# Mutating a minibinder against a SleB domain

A glutamate sits in a loop of this target, in a site it shares with lysines and aromatic side chains. The target is a SleB domain-containing cell wall hydrolase from Bacillota, and the design is a 65-residue minibinder.

Target sequence: MATYGEPIANKGKDKWDLSEFKGRDSVDLLARMIYSEAEGEEYVGKQGVAHVAKNRKADGRFGETYEEVLLAESQFEGMTTKRAREPDLGSQAWKESLSIASNMAKQHNPIGNRLYFLPNKPKSSKAKDILQLGNHWFFNY

Starting binder: GEDEENVVPEGEYSDEEIEKYIEYMKKKYPPFKPLADVMTKEQAIEYVRRRMGGRFRKFVKENLQ

Predicted complex (target, then binder):
Amino acid sequence: MATYGEPIANKGKDKWDLSEFKGRDSVDLLARMIYSEAEGEEYVGKQGVAHVAKNRKADGRFGETYEEVLLAESQFEGMTTKRAREPDLGSQAWKESLSIASNMAKQHNPIGNRLYFLPNKPKSSKAKDILQLGNHWFFNY
Amino acid sequence: GEDEENVVPEGEYSDEEIEKYIEYMKKKYPPFKPLADVMTKEQAIEYVRRRMGGRFRKFVKENLQ
């Protein structure tokens, strides 16, 4: 039986050395990303963050697999944290993150085709289709 | 420690040096440009300072040493 969220050591001196995540199940990687990026968000906010990864995969410019998309340097800061490496498996936030990750094909997509999110409202007219869910601002460029 | 292992010392690099790194990142890594373009200069600096890692260290070796 696959076990999701098992502790992953950070062996590098670079927080963006995510090599220990490589080869892992896409559901595991997605759940860790959602948890680390959106642990404090409502369910719809977790769905939003999850769908950025799905939209990026479909787009192709960010990687062709969830592994490539999620492990890209400078894209998902949460993946560099202890929250991603050692999630609290008993928490409601982890259970929600895993539920979303394990059923992406049928998950509600609250952000449409948006490819980006930031913790602050974008300040440029170049940001299109701006949508706030909780503490995240989703948009296109 | 979790984040201590990979931390670039805060304040070791000036805002001007971070701005140079932002311009480097915008050119070298296409997915970064849209994020940088929609933030104020101050927001982009803070965003980057929280995300400095291997690409930053490569930039330093190639451009600041």

Nothing here was measured in a lab: both the structures and the verdicts on each mutation were computed. Each candidate was built on the best design so far, the baseline, and compared with it. The first baseline had no reliable placement on the target.

## P34→K

P34→K, in the binder's second helix, gave a poorer predicted binder. Neither version settled convincingly on the target, so no contacts could explain the difference. The starting design remained the baseline.

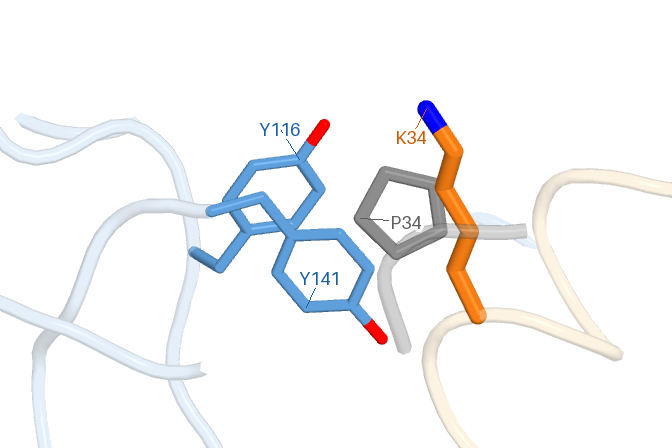
P34→K near target Y116 and Y141, with the old side chain in gray, the new one in orange and target residues in blue. Each close-up shows one of several predicted models, with close polar atoms joined by dashes; only those that persist from model to model count as bonds in the text.

## Y47→F

With Y47→F, in the third helix, the modelled interface improved. The binder now had a credible pose, with F47 against target L118. Dropping the hydroxyl may have suited that greasy neighbor, at least in this early design. The mutation was carried forward.

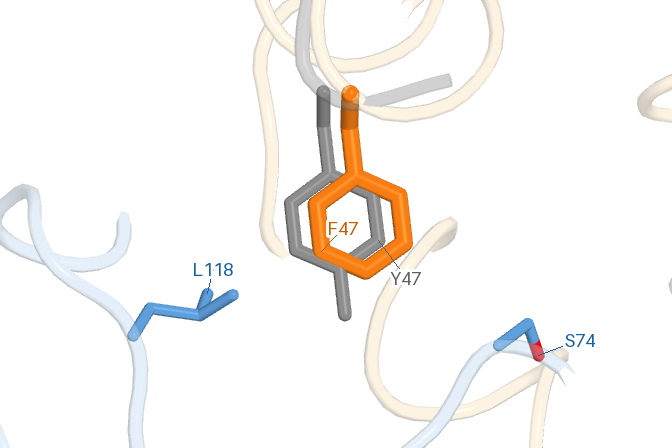
Y47→F with target S74 and L118.

## N6→V

N6→V left predicted binding essentially unchanged. Neither side chain kept steady contact with the target from this loop, which probably explains the indifference. N6 stayed.

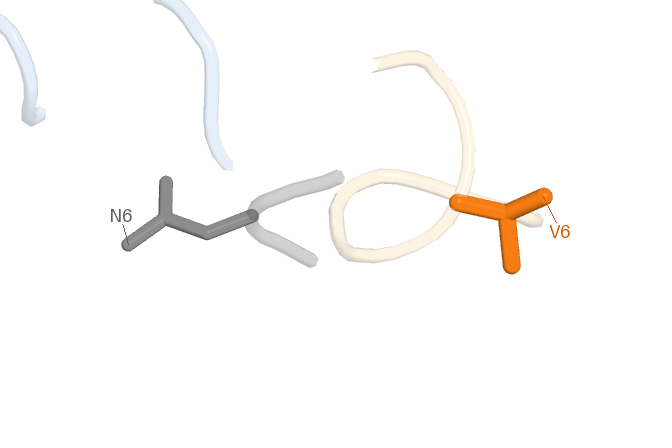
N6→V, with the old binder laid onto the new pose and no target residue close enough to draw.

## Y29→R

The modelled interface deteriorated sharply with Y29→R. From its loop, the tyrosine had hydrogen-bonded to the backbone of target E73 and rested on target Q75. With arginine the pose became uncertain, suggesting that a flexible, charged chain could not replace the flat ring. The baseline stood.

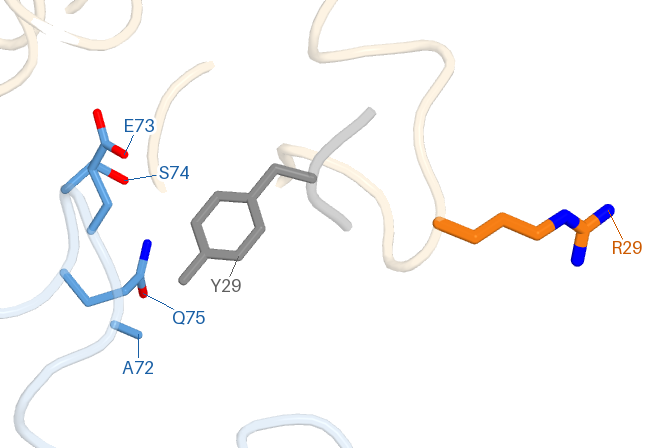
Y29→R laid onto the earlier pose, beside target A72, E73, S74 and Q75.

## R55→I

R55→I was expected to hurt badly. This third-helix arginine had lain against target E73, forming a salt bridge and a hydrogen bond from its own backbone. Isoleucine cannot pair with a carboxylate, a likely reason the binder lost its defined placement. R55 was retained.

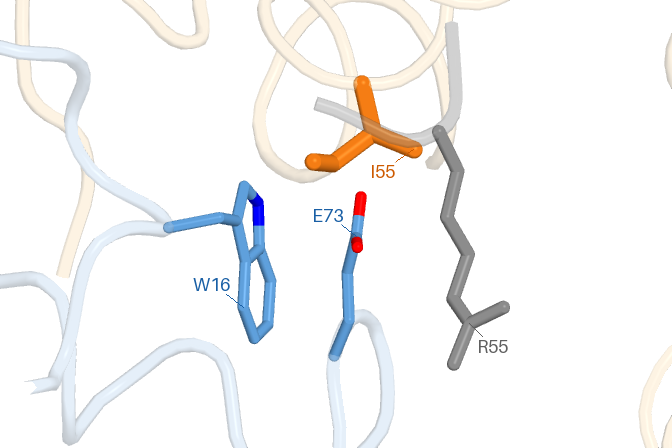
R55→I laid onto the earlier pose, with target W16 and E73.

## K33→R and R55→K

Together, K33→R and R55→K made a much poorer predicted binder. K33, in the second helix, had hydrogen-bonded to target Y141 while sitting near the like charge of target K126, and R55 had paired with target E73. Both charges were preserved, yet no dependable pose survived. Side-chain shape may matter too, though neither mutation could be blamed alone. Both were dropped.

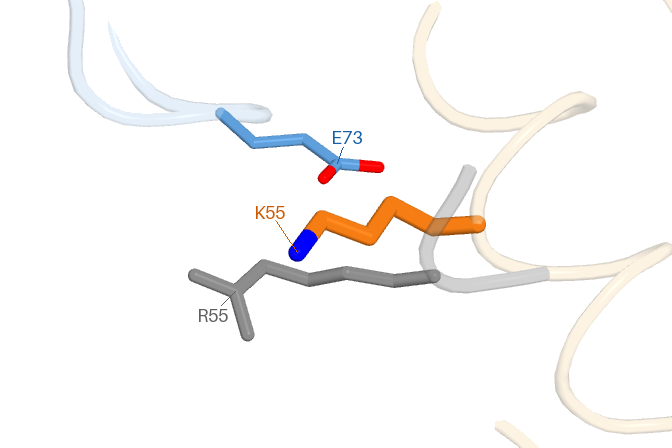
R55→K laid onto the earlier pose, beside target E73.

## P34→V and T40→D

The pairing of P34→V with T40→D was expected to help. Proline had touched target Y116 and Y141, and valine also reached F139 in that aromatic patch. In the binder's following loop, D40 formed a salt bridge with target K123, where threonine had only packed.

Binder V38 also gained a backbone-to-backbone hydrogen bond with target S124, while binder K33 lost both its bond to Y141 and its closeness to K126. Either mutation could have driven the gain, and both joined the baseline.

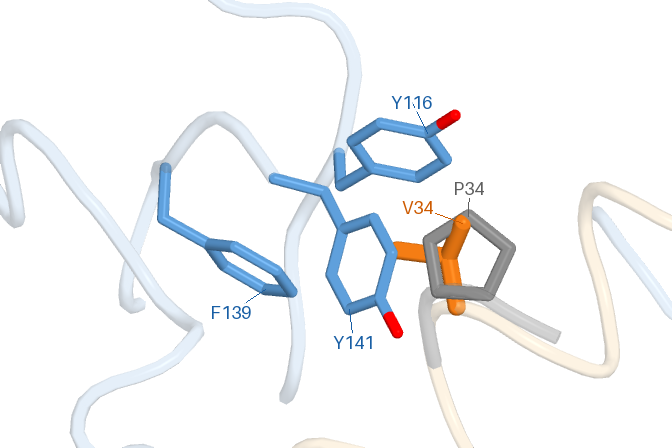
P34→V among target Y116, F139 and Y141.

## R51→Q

R51→Q, in the third helix, produced a better predicted binder. Arginine had formed a salt bridge with target E77. Glutamine still lay against E77 but hydrogen-bonded to both it and target K15, while its backbone bonded to target W16. A neutral amide can donate and accept hydrogen bonds, which plausibly suits a spot between opposite charges. Q51 was kept.

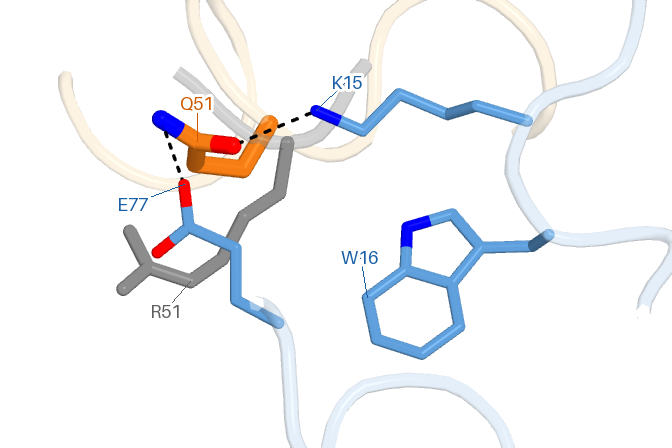
R51→Q with target K15, W16 and E77.

## R50→K

One residue away, R50→K caused the modelled interface to deteriorate. Arginine had only grazed target K15, whereas the lysine's backbone hydrogen-bonded to it. That added contact does not explain the decline. The baseline kept R50.

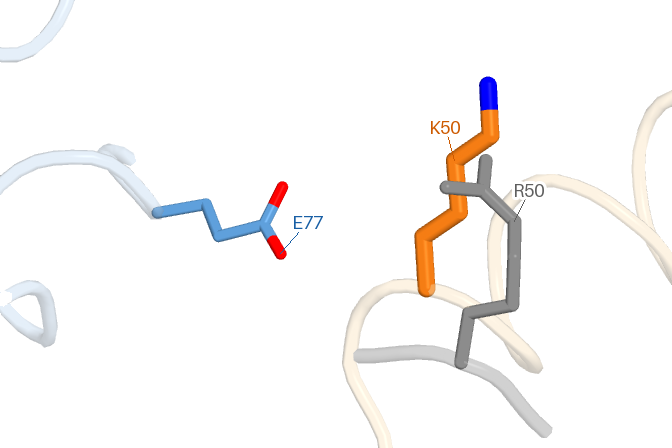
R50→K near target E77.

## F47→N and R50→Y

Combining F47→N with R50→Y made no real difference to predicted binding. By now F47 only brushed target S74, and asparagine brushed target E77 instead. Tyrosine, like arginine, scarcely reached target K15. Both positions seemed peripheral in this pose, although opposing effects could have cancelled. Neither mutation was adopted.

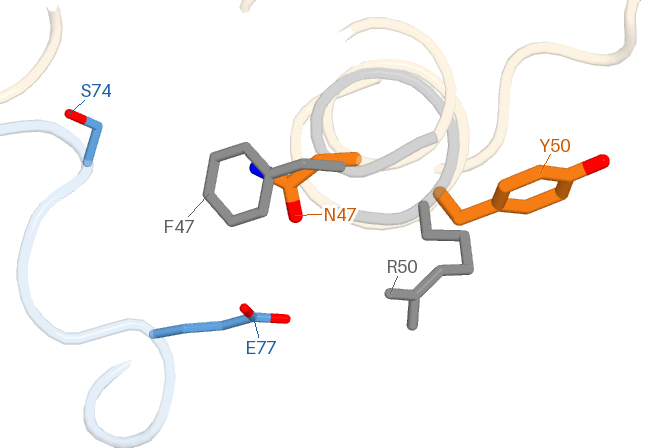
F47→N and R50→Y with target S74 and E77.

## V34→D

V34→D yielded a far poorer predicted binder. Valine had nestled against target Y116 and Y141, and with aspartate the binder had no trustworthy pose. Burying a carboxylate against aromatic rings probably cost too much, in keeping with lysine's earlier result at this position. V34 remained.

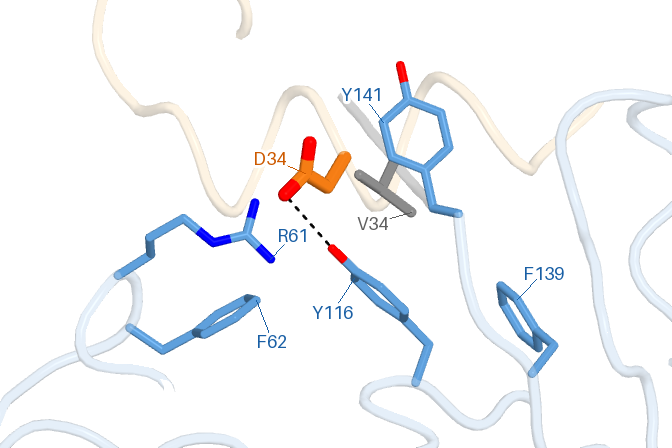
V34→D with target R61, F62, Y116, F139 and Y141.

## Q43→W

The modelled interface improved with Q43→W, in the third helix. Glutamine had leaned only on target K123, while tryptophan spread across L118, N120, K121 and K123. Its broad ring likely covered both the leucine and the hydrocarbon parts of that loop. Although binder V38 lost touch with target S124, this candidate became the baseline.

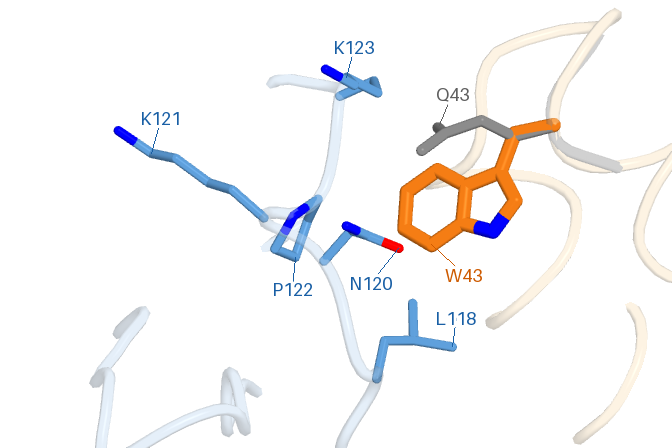
Q43→W against target L118, N120, K121, P122 and K123.

## P31→N and Q51→R

P31→N together with Q51→R was expected to hurt. In the second helix, N31 kept proline's packing on target F62 and Q75 and added hydrogen bonds to Q75 and Y116. R51 regained the salt bridge with target E77 but gave up glutamine's side-chain hydrogen bonding.

Elsewhere, binder N6 lost its bonds to the backbone of target K13 and K15, and binder K28 lost its salt bridge with target E73. The decline fits the earlier preference for Q51, but the effect of N31 could not be separated out. Both were discarded.

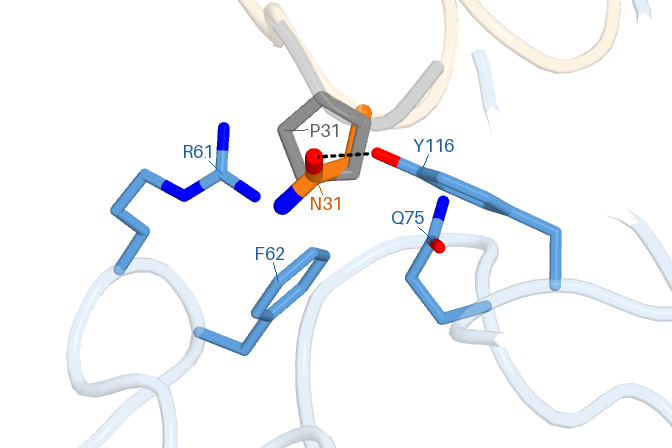
P31→N with target R61, F62, Q75 and Y116.

## R55→M

With R55→M, the modelled interface deteriorated severely. In this baseline, arginine formed salt bridges with target D14 and E73 and hydrogen-bonded to the backbone of target W16. Methionine still packed against W16 and E73 but made none of those polar links. Length and packing were apparently not enough, so R55 stayed.

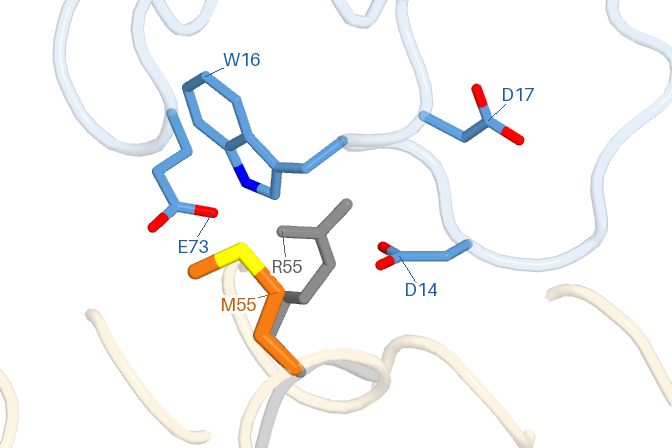
R55→M with target D14, W16, D17 and E73.

## F47→Y

Restoring the original residue with F47→Y was predicted to be about neutral. The hydroxyl added a hydrogen bond to the backbone of target S74, which phenylalanine had barely reached, while binder K28 lost its salt bridge with target E73. Phenylalanine's early advantage seems to have depended on the design around it. The baseline kept F47.

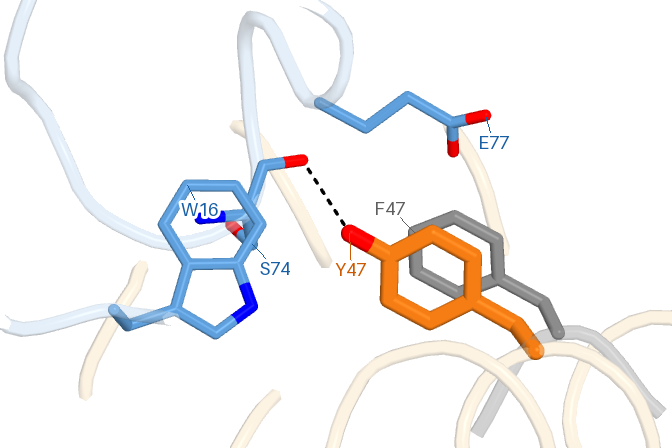
F47→Y with target W16, S74 and E77.

## L35→P and M52→K

L35→P combined with M52→K was expected to hurt greatly. L35, in the second helix, had packed against target L118, and M52, in the third, against target E73 and S74. The candidate had no convincing pose. Proline may have distorted its helix, or lysine may have put a charge into a snug contact, but the two were not tested apart. Neither was kept.

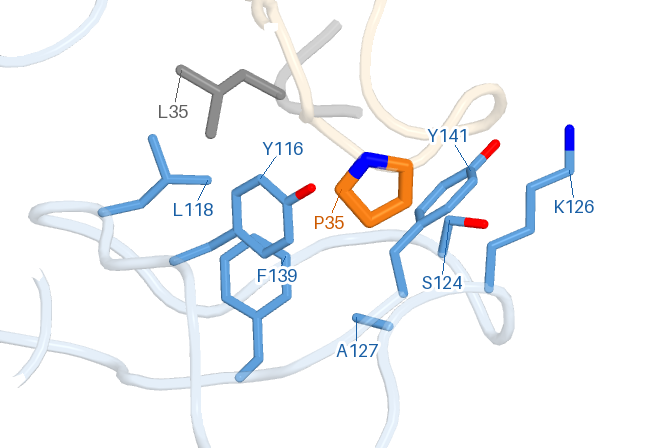
L35→P laid onto the earlier pose, near target Y116, L118, F139 and Y141.

## The final design

The best design overall was the Q43→W candidate, which also carried Y47→F, P34→V, T40→D and R51→Q. It was a far better predicted binder than the start, with a confidently modelled interface.

Final binder: GEDEENVVPEGEYSDEEIEKYIEYMKKKYPPFKVLADVMDKEWAIEFVRRQMGGRFRKFVKENLQ

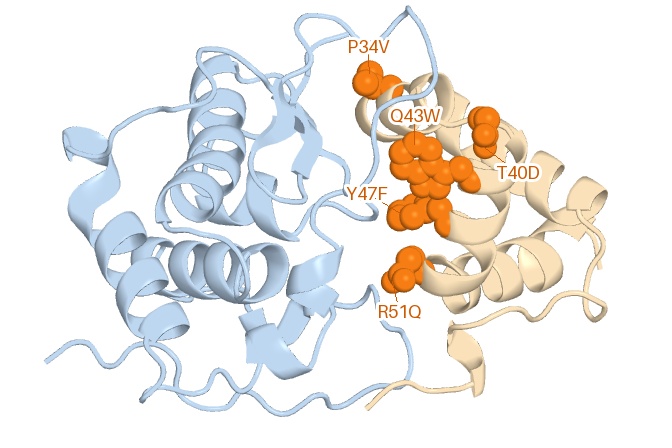
The whole final complex, with the target in pale blue, the binder in pale orange and side chains that differ from the start as orange spheres.

## What this target wants

The predictions favor arginine at binder position 55, where it can reach target D14, W16 and E73. Nearby, they favor the aromatic Y29 against target A72 and Q75, and a neutral glutamine at 51 between target K15 and E77.

Across the rest of the site, the models lean toward nonpolar packing. Binder V34 and V38 met the target's aromatic patch, L35 met target L118, and the large W43 covered L118 and the adjoining loop. Binder D37 and D40 lay against target K126 and K123. Among these, the specific contributions of L35, D37, V38 and D40 were never isolated. Positions 6 and 47 looked more tolerant, though the first was tested only before it made steady contacts and the second mattered early on.

The predictions argue against charge at binder position 34, arginine at 29 or 51, lysine at 50, hydrophobic replacements for R55, and the pairing of proline at 35 with lysine at 52. They also caution against trusting an added hydrogen bond or salt bridge on its own, since several candidates gained one without becoming better predicted binders.